# Reshaping a minibinder against a bacterial NUDIX protein

The starting design is a 78-residue minibinder that lays its third helix across a bacterial NUDIX domain-containing protein. Every structure and every effect on binding described here is a computed estimate, presumably a sensible one, and none has been measured.

Target sequence: MAAEQTSEKIYIVDAENRPVAVMDAEQVHRQRLWHRGVLLILLDRSGRLVLRRLGKNHPLHPSRWDLTGSGHVLWHEASEEAAWRYLPMAARTAGPALFHRCTMHEGVGTGLEIVDVFHAHIPDPVAGTLARDTDYLLVDQDELHALATSYADQLTPALLDVWRNSPDTLSS

Starting binder sequence: SLEELMAETARTIATLKEVRKKDPDAAKELLAQAKDAAKKLQAMADGIDLDNYDEKFDMNEKEILPIKVKIVVWESKQ

Predicted complex (target, then binder):
Amino acid sequence: MAAEQTSEKIYIVDAENRPVAVMDAEQVHRQRLWHRGVLLILLDRSGRLVLRRLGKNHPLHPSRWDLTGSGHVLWHEASEEAAWRYLPMAARTAGPALFHRCTMHEGVGTGLEIVDVFHAHIPDPVAGTLARDTDYLLVDQDELHALATSYADQLTPALLDVWRNSPDTLSS
Amino acid sequence: SLEELMAETARTIATLKEVRKKDPDAAKELLAQAKDAAKKLQAMADGIDLDNYDEKFDMNEKEILPIKVKIVVWESKQ
């Protein structure tokens, strides 16, 4: 059962996003090797973006607002499967379709990731549930701009990087 | 009370949307009221005991920040 106790095993990839090895994520970061990531962008019917608050004990960016989900693609899974793992429970039970929006090759915030970006559109009942949840915030594009320009210290570097460099990925 | 202040602030921001086109002077006054309410909310959050850190944190990040963001948006539309 040692493999089940290992945190994350991920693919190391080459410049063409082809897998070349499997390694623990900690070692991948220590050796500064290219790997796969995923971003999940949740949008409601009005085009509001769903943000998720990181916990106060988050090791890198405690308490900052982030995209709904970001993380590694595990070995043995497709990037769409990884994106599914980041759906909030309320959204997951509604079964939204995931749409591949693009692949970003220059990394997000921390670098050294080839990142598949997925969109999911949530129905109004799910948006209402998330809006009442203290760990979520729904913002329109004007509000996102205000956050990024006047309250940037409240956002994760990854969210700011996407906003600055790939803003079209944050809207429909 | 906190609930009363938050409710009043939300109504003020919602009213700004309706008033802006019809009565710019009233909209300026409503924006000033929303700014004052946000300062009062921030002062209340600042006064929450550190023993109640989660309450203080939720107040700042879920209640106050969205209000401040909406104020910035409305200022940019003036």

The early turns of the helix meet a basic patch, where binder Asp54 and Asp58 pair with target Lys56 and Arg53, helped by packing from binder Tyr53 and Phe57. Binder Glu61 hydrogen-bonds to target Trp65, and binder Lys62 to the backbone of target Ala131, Asp133 and Tyr136.

Further along, binder Leu65, Pro66, Lys68, Val69 and Val72 cover a largely hydrophobic surface that includes target Leu137, Ala146, Leu147 and Tyr151. Finally, binder Lys70 and Lys77 form salt bridges with target Glu143 and Asp142, while binder Val73 rests against both acids.

## 1. K68Q

The replacement K68Q is expected to help binding greatly. Like the lysine, the glutamine lies against target Tyr151, so the local contact does not explain the gain. Elsewhere, binder Met59 picks up target Thr134 and binder Glu61 pairs with target Arg53, while binder Tyr53 and Asp54 let go of target Lys56, and binder Phe57 of target Arg53. This mutant becomes the parent sequence.

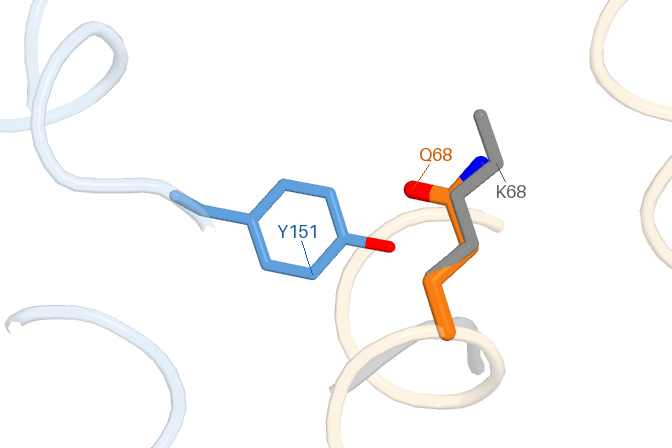
K68Q beside target Tyr151, with the old side chain in gray, the new one in orange and the target's residues in blue. Only one of the repeated predictions is pictured each time, with dashes for its possible hydrogen bonds; a bond that most other predictions lack is treated as absent in the text.

## 2. E61Q and K62W

Together, E61Q and K62W are expected to hurt badly. The mutant cannot be placed on the target with confidence. In the parent sequence, Glu61 pairs with target Arg53 and Lys62 donates hydrogen bonds to the target backbone. A bulky indole probably cannot stand in for that ammonium group, though the lost charge at 61 may matter too.

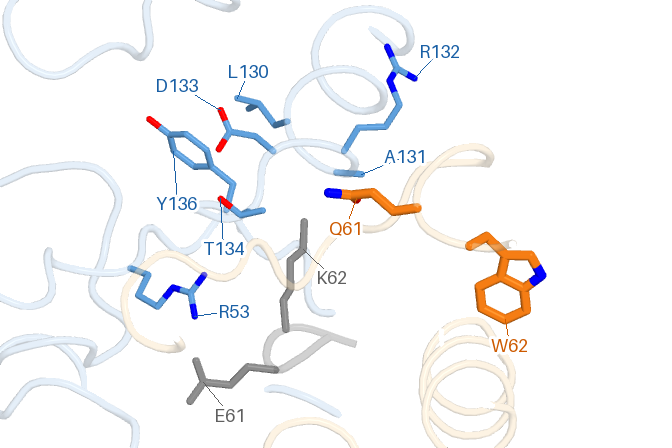
K62W and E61Q laid onto the parent's pose, near target Arg53, Ala131, Asp133 and Tyr136.

## 3. D54E

D54E adds one methylene and is expected to hurt severely. No reliable binding mode emerges. Binder Asp54 has no persistent contact with the target in the parent sequence, so the contacts leave this result unexplained.

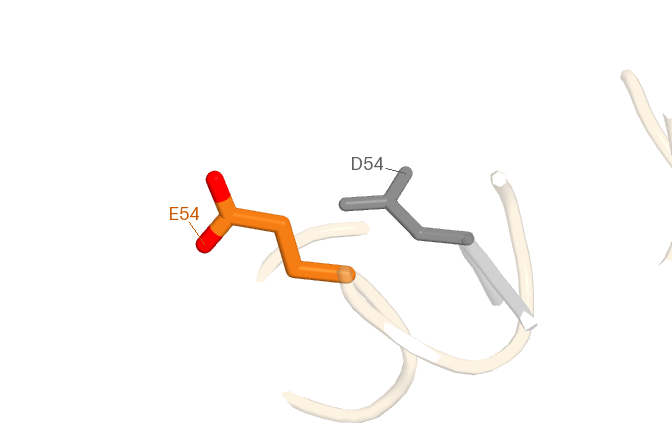
D54E laid onto the parent's pose, with no target residue near enough to draw.

## 4. P66M and V72T

Combining P66M with V72T is expected to make little difference. Binder Pro66 touches only target Leu137, whereas methionine also reaches target Val139 and Glu143. Binder Thr72 stays against target Ala146 and trades packing with Ser150 for a hydrogen bond to Tyr151. New contacts also appear earlier in the helix. The replacements could each be neutral or could cancel, and neither is adopted here.

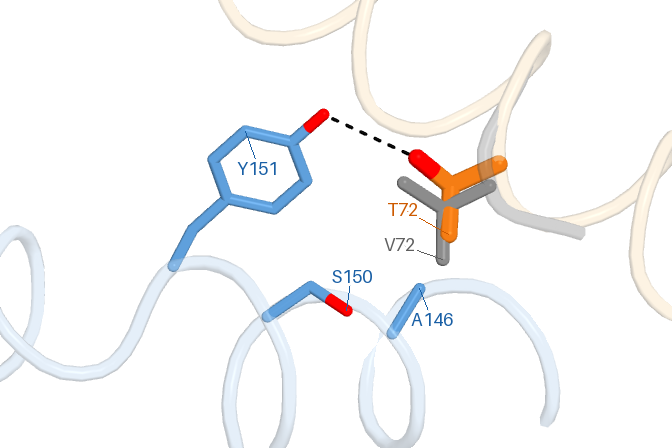
V72T with target Ala146, Ser150 and Tyr151.

## 5. L65R and K70R

With L65R and K70R, binding is expected to suffer greatly, and the binder's position becomes uncertain. Binder Leu65 normally sits against target Leu147 and Tyr151, where a charged guanidinium would plausibly be costly to bury. Arginine at 70 could in principle keep the salt bridge to target Glu143, but the two effects cannot be separated.

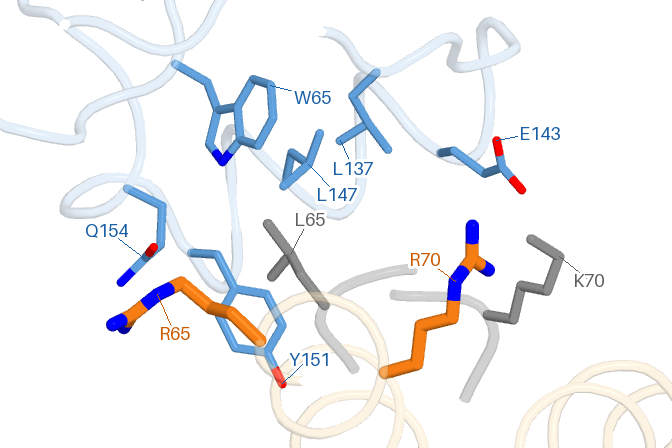
L65R and K70R superimposed on the parent's pose, near target Glu143, Leu147 and Tyr151.

## 6. V69G

Removing a side chain with V69G is expected to hurt a great deal, and no convincing complex is found. Binder Val69 lies amid the hydrophobic contacts, touching target Glu143, Leu147 and Tyr151. Glycine would give up that packing and also tends to destabilize helices; either could account for the loss.

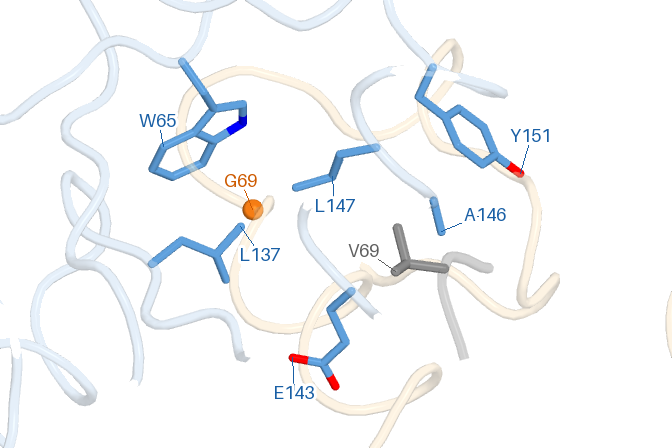
V69G laid onto the parent's pose, facing target Glu143, Leu147 and Tyr151.

## 7. V73R

V73R is expected to hurt sharply. Binder Val73 rests against target Asp142 and Glu143, acids that might seem to welcome an arginine, yet the mutant has no dependable docking position. The site may need a compact side chain, especially as binder Lys70 and Lys77 already partner those charges.

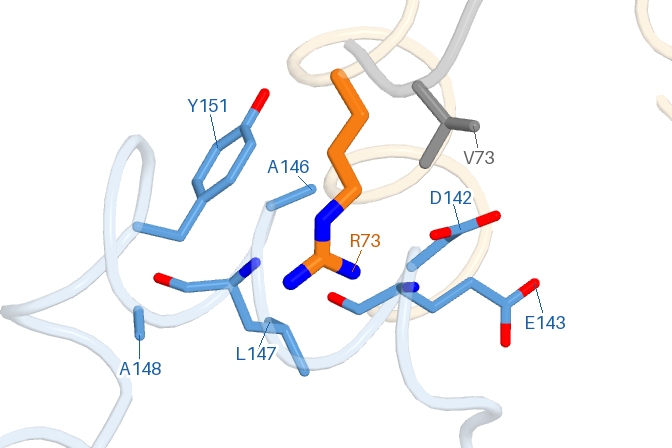
V73R overlaid on the parent's pose, near target Asp142, Glu143 and Ala146.

## 8. D58N

Turning an acid into its amide, D58N is expected to hurt considerably. In the parent sequence, Asp58 forms a salt bridge with target Lys56 and leans on target Thr134. Asparagine only grazes target Arg53 and Thr134. Binder Asp54 takes over the pairing with Lys56, and binder Met59 loses its hold on Thr134. A negative charge at 58 appears to matter beside this basic patch.

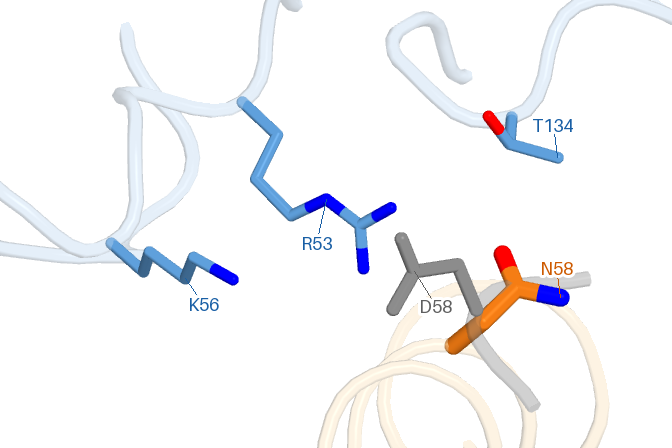
D58N with target Arg53, Lys56 and Thr134.

## 9. D58E and V72A

The pair D58E and V72A is expected to hurt substantially. Binder Glu58 keeps the salt bridge to target Lys56 but no longer packs against Thr134. At 72, valine covers target Ala146 and Ser150, whereas alanine scarcely reaches Ala146. Keeping the charge at 58 does not suffice in this mutant: the longer acid, the thinner packing at 72, or both may be responsible.

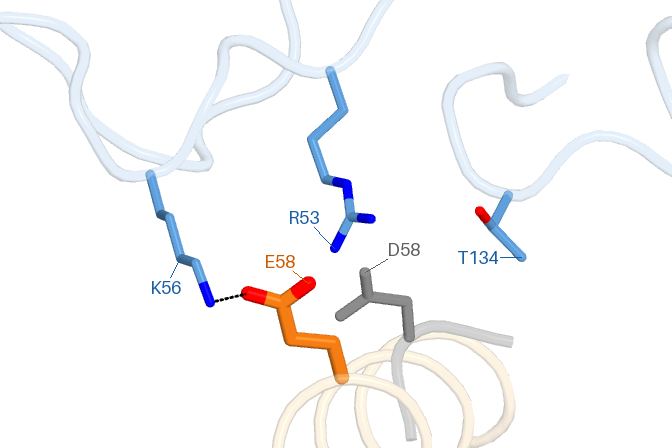
D58E with target Arg53, Lys56 and Thr134.

## 10. E61D and Q68N

E61D and Q68N each shorten a side chain by one carbon, and together they are expected to hurt badly. The binder cannot be positioned reliably. Since the functional groups are preserved, reach may be the issue, from binder position 61 to target Arg53 or from 68 to target Tyr151. Both new residues are also poorer helix formers.

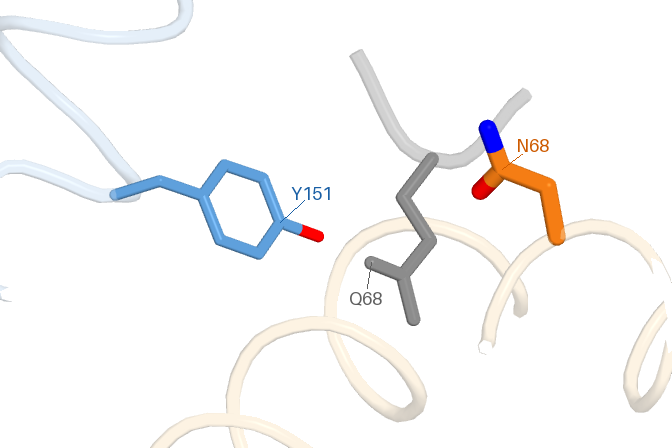
Q68N laid onto the parent's pose beside target Tyr151.

## 11. E61Q and K77L

Making E61Q alongside K77L is expected to hurt greatly. Binder Gln61 exchanges the salt bridge with target Arg53 for hydrogen bonds to target Trp65 and Gln154. Binder Leu77 loses the bridge to target Asp142 and finds no lasting substitute. Among other shifts, binder Asp58 now pairs with Arg53, apparently without making up the difference. Either lost charge could contribute.

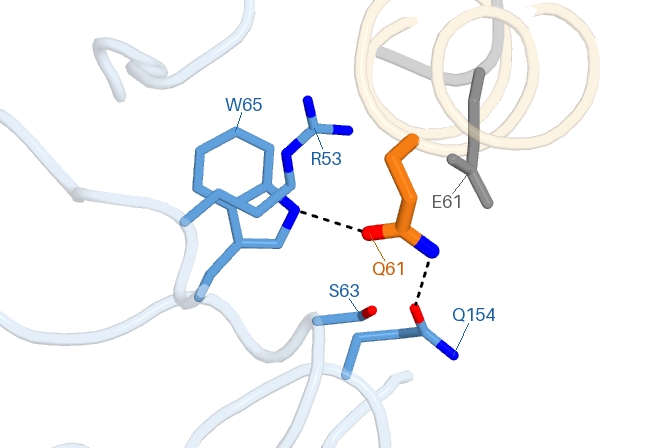
E61Q with target Arg53, Ser63, Trp65 and Gln154.

## 12. E55W and D58V

The mutant carrying E55W and D58V is expected to bind far less well, and its placement is unresolved. Binder Glu55 only brushes target Thr134, which suggests no ready pocket for tryptophan. Valine at 58 cannot form the salt bridge to target Lys56. That fits the result with D58N, although the tryptophan may share the blame.

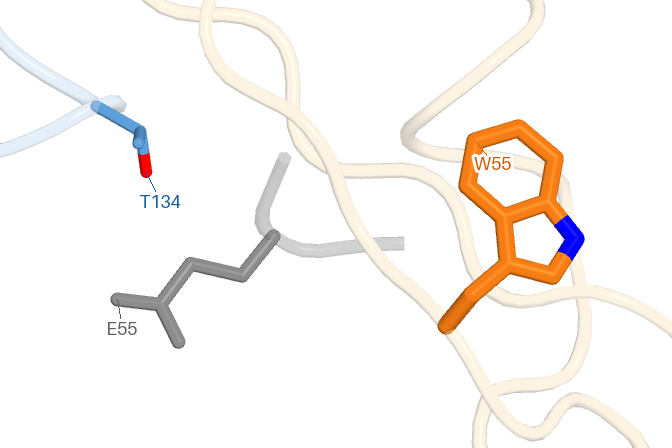
E55W superimposed on the parent's pose beside target Thr134.

## 13. I48D and P66I

I48D together with P66I is expected to help. Binder position 48 is in a loop and makes no sustained target contact with either side chain. Binder Ile66 touches target Leu137, as proline does, while binder Asp58 gains a salt bridge and a backbone hydrogen bond with target Arg53. Removing a mid-helix proline may let the helix sit better, but the earlier mutant containing P66M shows no net gain, and the loop replacement could contribute. Both replacements enter the parent sequence.

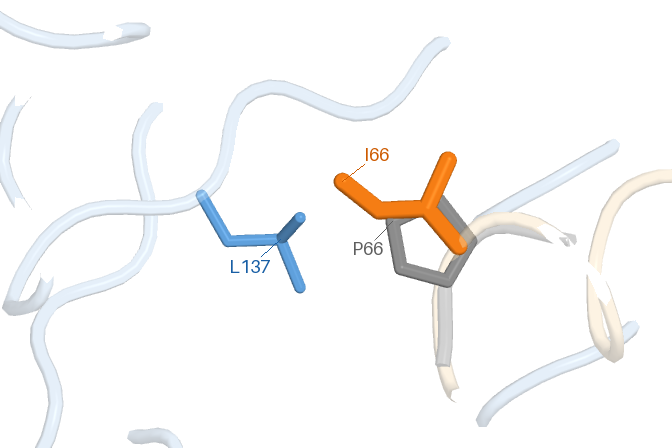
P66I against target Leu137.

## 14. K62R

K62R preserves the positive charge and is expected to hurt. Arginine keeps hydrogen bonds to the backbone of target Ala131 and Tyr136, but loses the one to Asp133 and the packing against Leu137. Lysine's compact ammonium group seems to fit this stretch of target backbone better than a broad, flat guanidinium. Binder Lys62 stays.

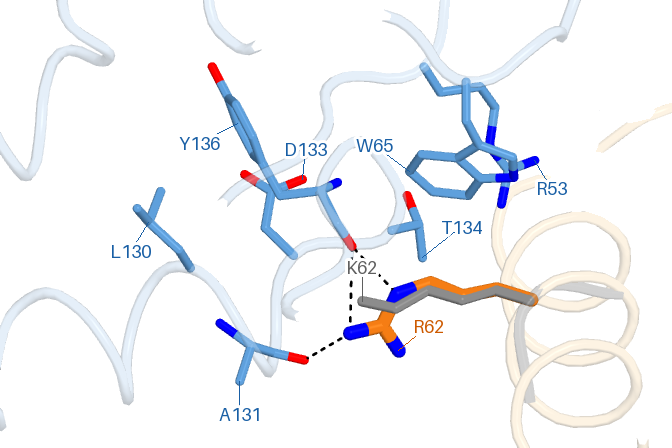
K62R among target Trp65, Ala131, Asp133, Thr134 and Tyr136.

## 15. I66M and E75K

Introducing I66M and E75K is expected to help. Binder Met66 keeps the contact with target Leu137 and extends to Val139 and Glu143, while binder Lys62 slips off target Thr134. Neither residue at binder position 75 contacts the target consistently, though lysine could suit the acidic end of the site at longer range. The wider packing is thus only one possible explanation. The parent sequence takes up both replacements.

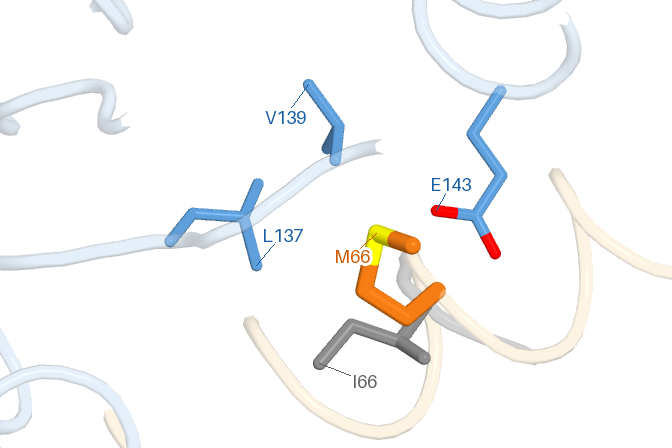
I66M with target Leu137, Val139 and Glu143.

## 16. A14K and M66K

With A14K and M66K, binding is expected to stay about the same. Binder position 14, in the first helix, has no stable target contact before or after. Binder Lys66 holds target Leu137 but gives up Val139 and Glu143, and binder Lys62 regains target Thr134. Unless A14K compensates, methionine's extra contacts seem dispensable. The parent sequence is unchanged.

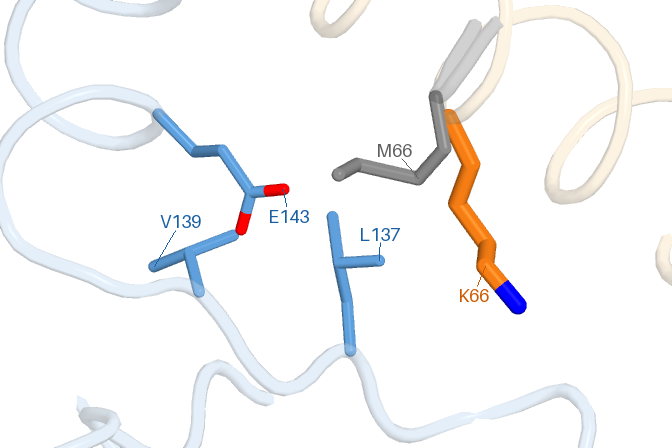
M66K with target Leu137, Val139 and Glu143.

## 17. V72L and K77Q

V72L paired with K77Q is expected to hurt severely. Binder Leu72 keeps target Ala146 but shifts from Ser150 to Tyr151, which also gains a hydrogen bond from binder Gln68. Binder Gln77 merely skims target Asp142, where lysine forms a salt bridge. Both mutants lacking Lys77 fare poorly, which points to that bridge, but each carries another replacement, and here the larger leucine may also be at fault.

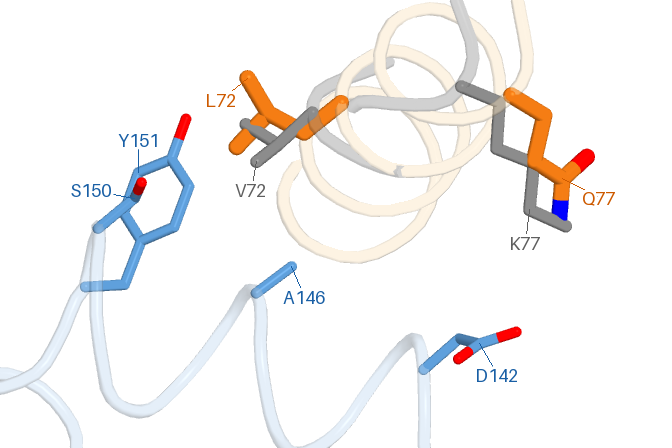
V72L and K77Q with target Asp142, Ala146, Ser150 and Tyr151.

## The final design and what the target favors

The best design is mutant 15, which differs from the start by I48D, P66M, K68Q and E75K. It is predicted to bind far better than the starting design, with a confidently modelled interface.

Final binder sequence: SLEELMAETARTIATLKEVRKKDPDAAKELLAQAKDAAKKLQAMADGDDLDNYDEKFDMNEKEILMIQVKIVVWKSKQ

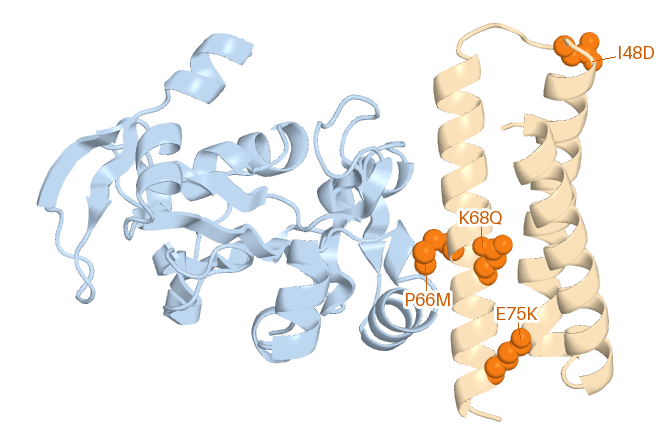
The final complex, with the target in pale blue, the binder in pale orange and the side chains that differ from the start as orange spheres.

The predictions favor a helix whose binding face runs from acidic through hydrophobic to basic. Binder Asp58 and Glu61 meet the patch formed by target Arg53 and Lys56, and binder Lys62 ties into the backbone of target Ala131, Asp133 and Tyr136. At the far end, binder Lys70 and Lys77 pair with target Glu143 and Asp142, although neither is tested alone.

In between, the models favor binder Leu65 and compact valines at 69, 72 and 73 against the target helix and neighboring Tyr151. Glutamine is strongly preferred to lysine at binder position 68, the only gain traceable to a single replacement. Position 66 looks more tolerant, with methionine, isoleucine and lysine all reaching target Leu137.

The clearest things to avoid in the binder are neutralizing Asp58, putting arginine at 62 or 73, stripping the side chain from 69 and, for unclear reasons, lengthening Asp54. The paired replacements also caution against a charge at 65, shorter side chains at 61 and 68, a change of size at 72, and loss of the charges at 61 and 77.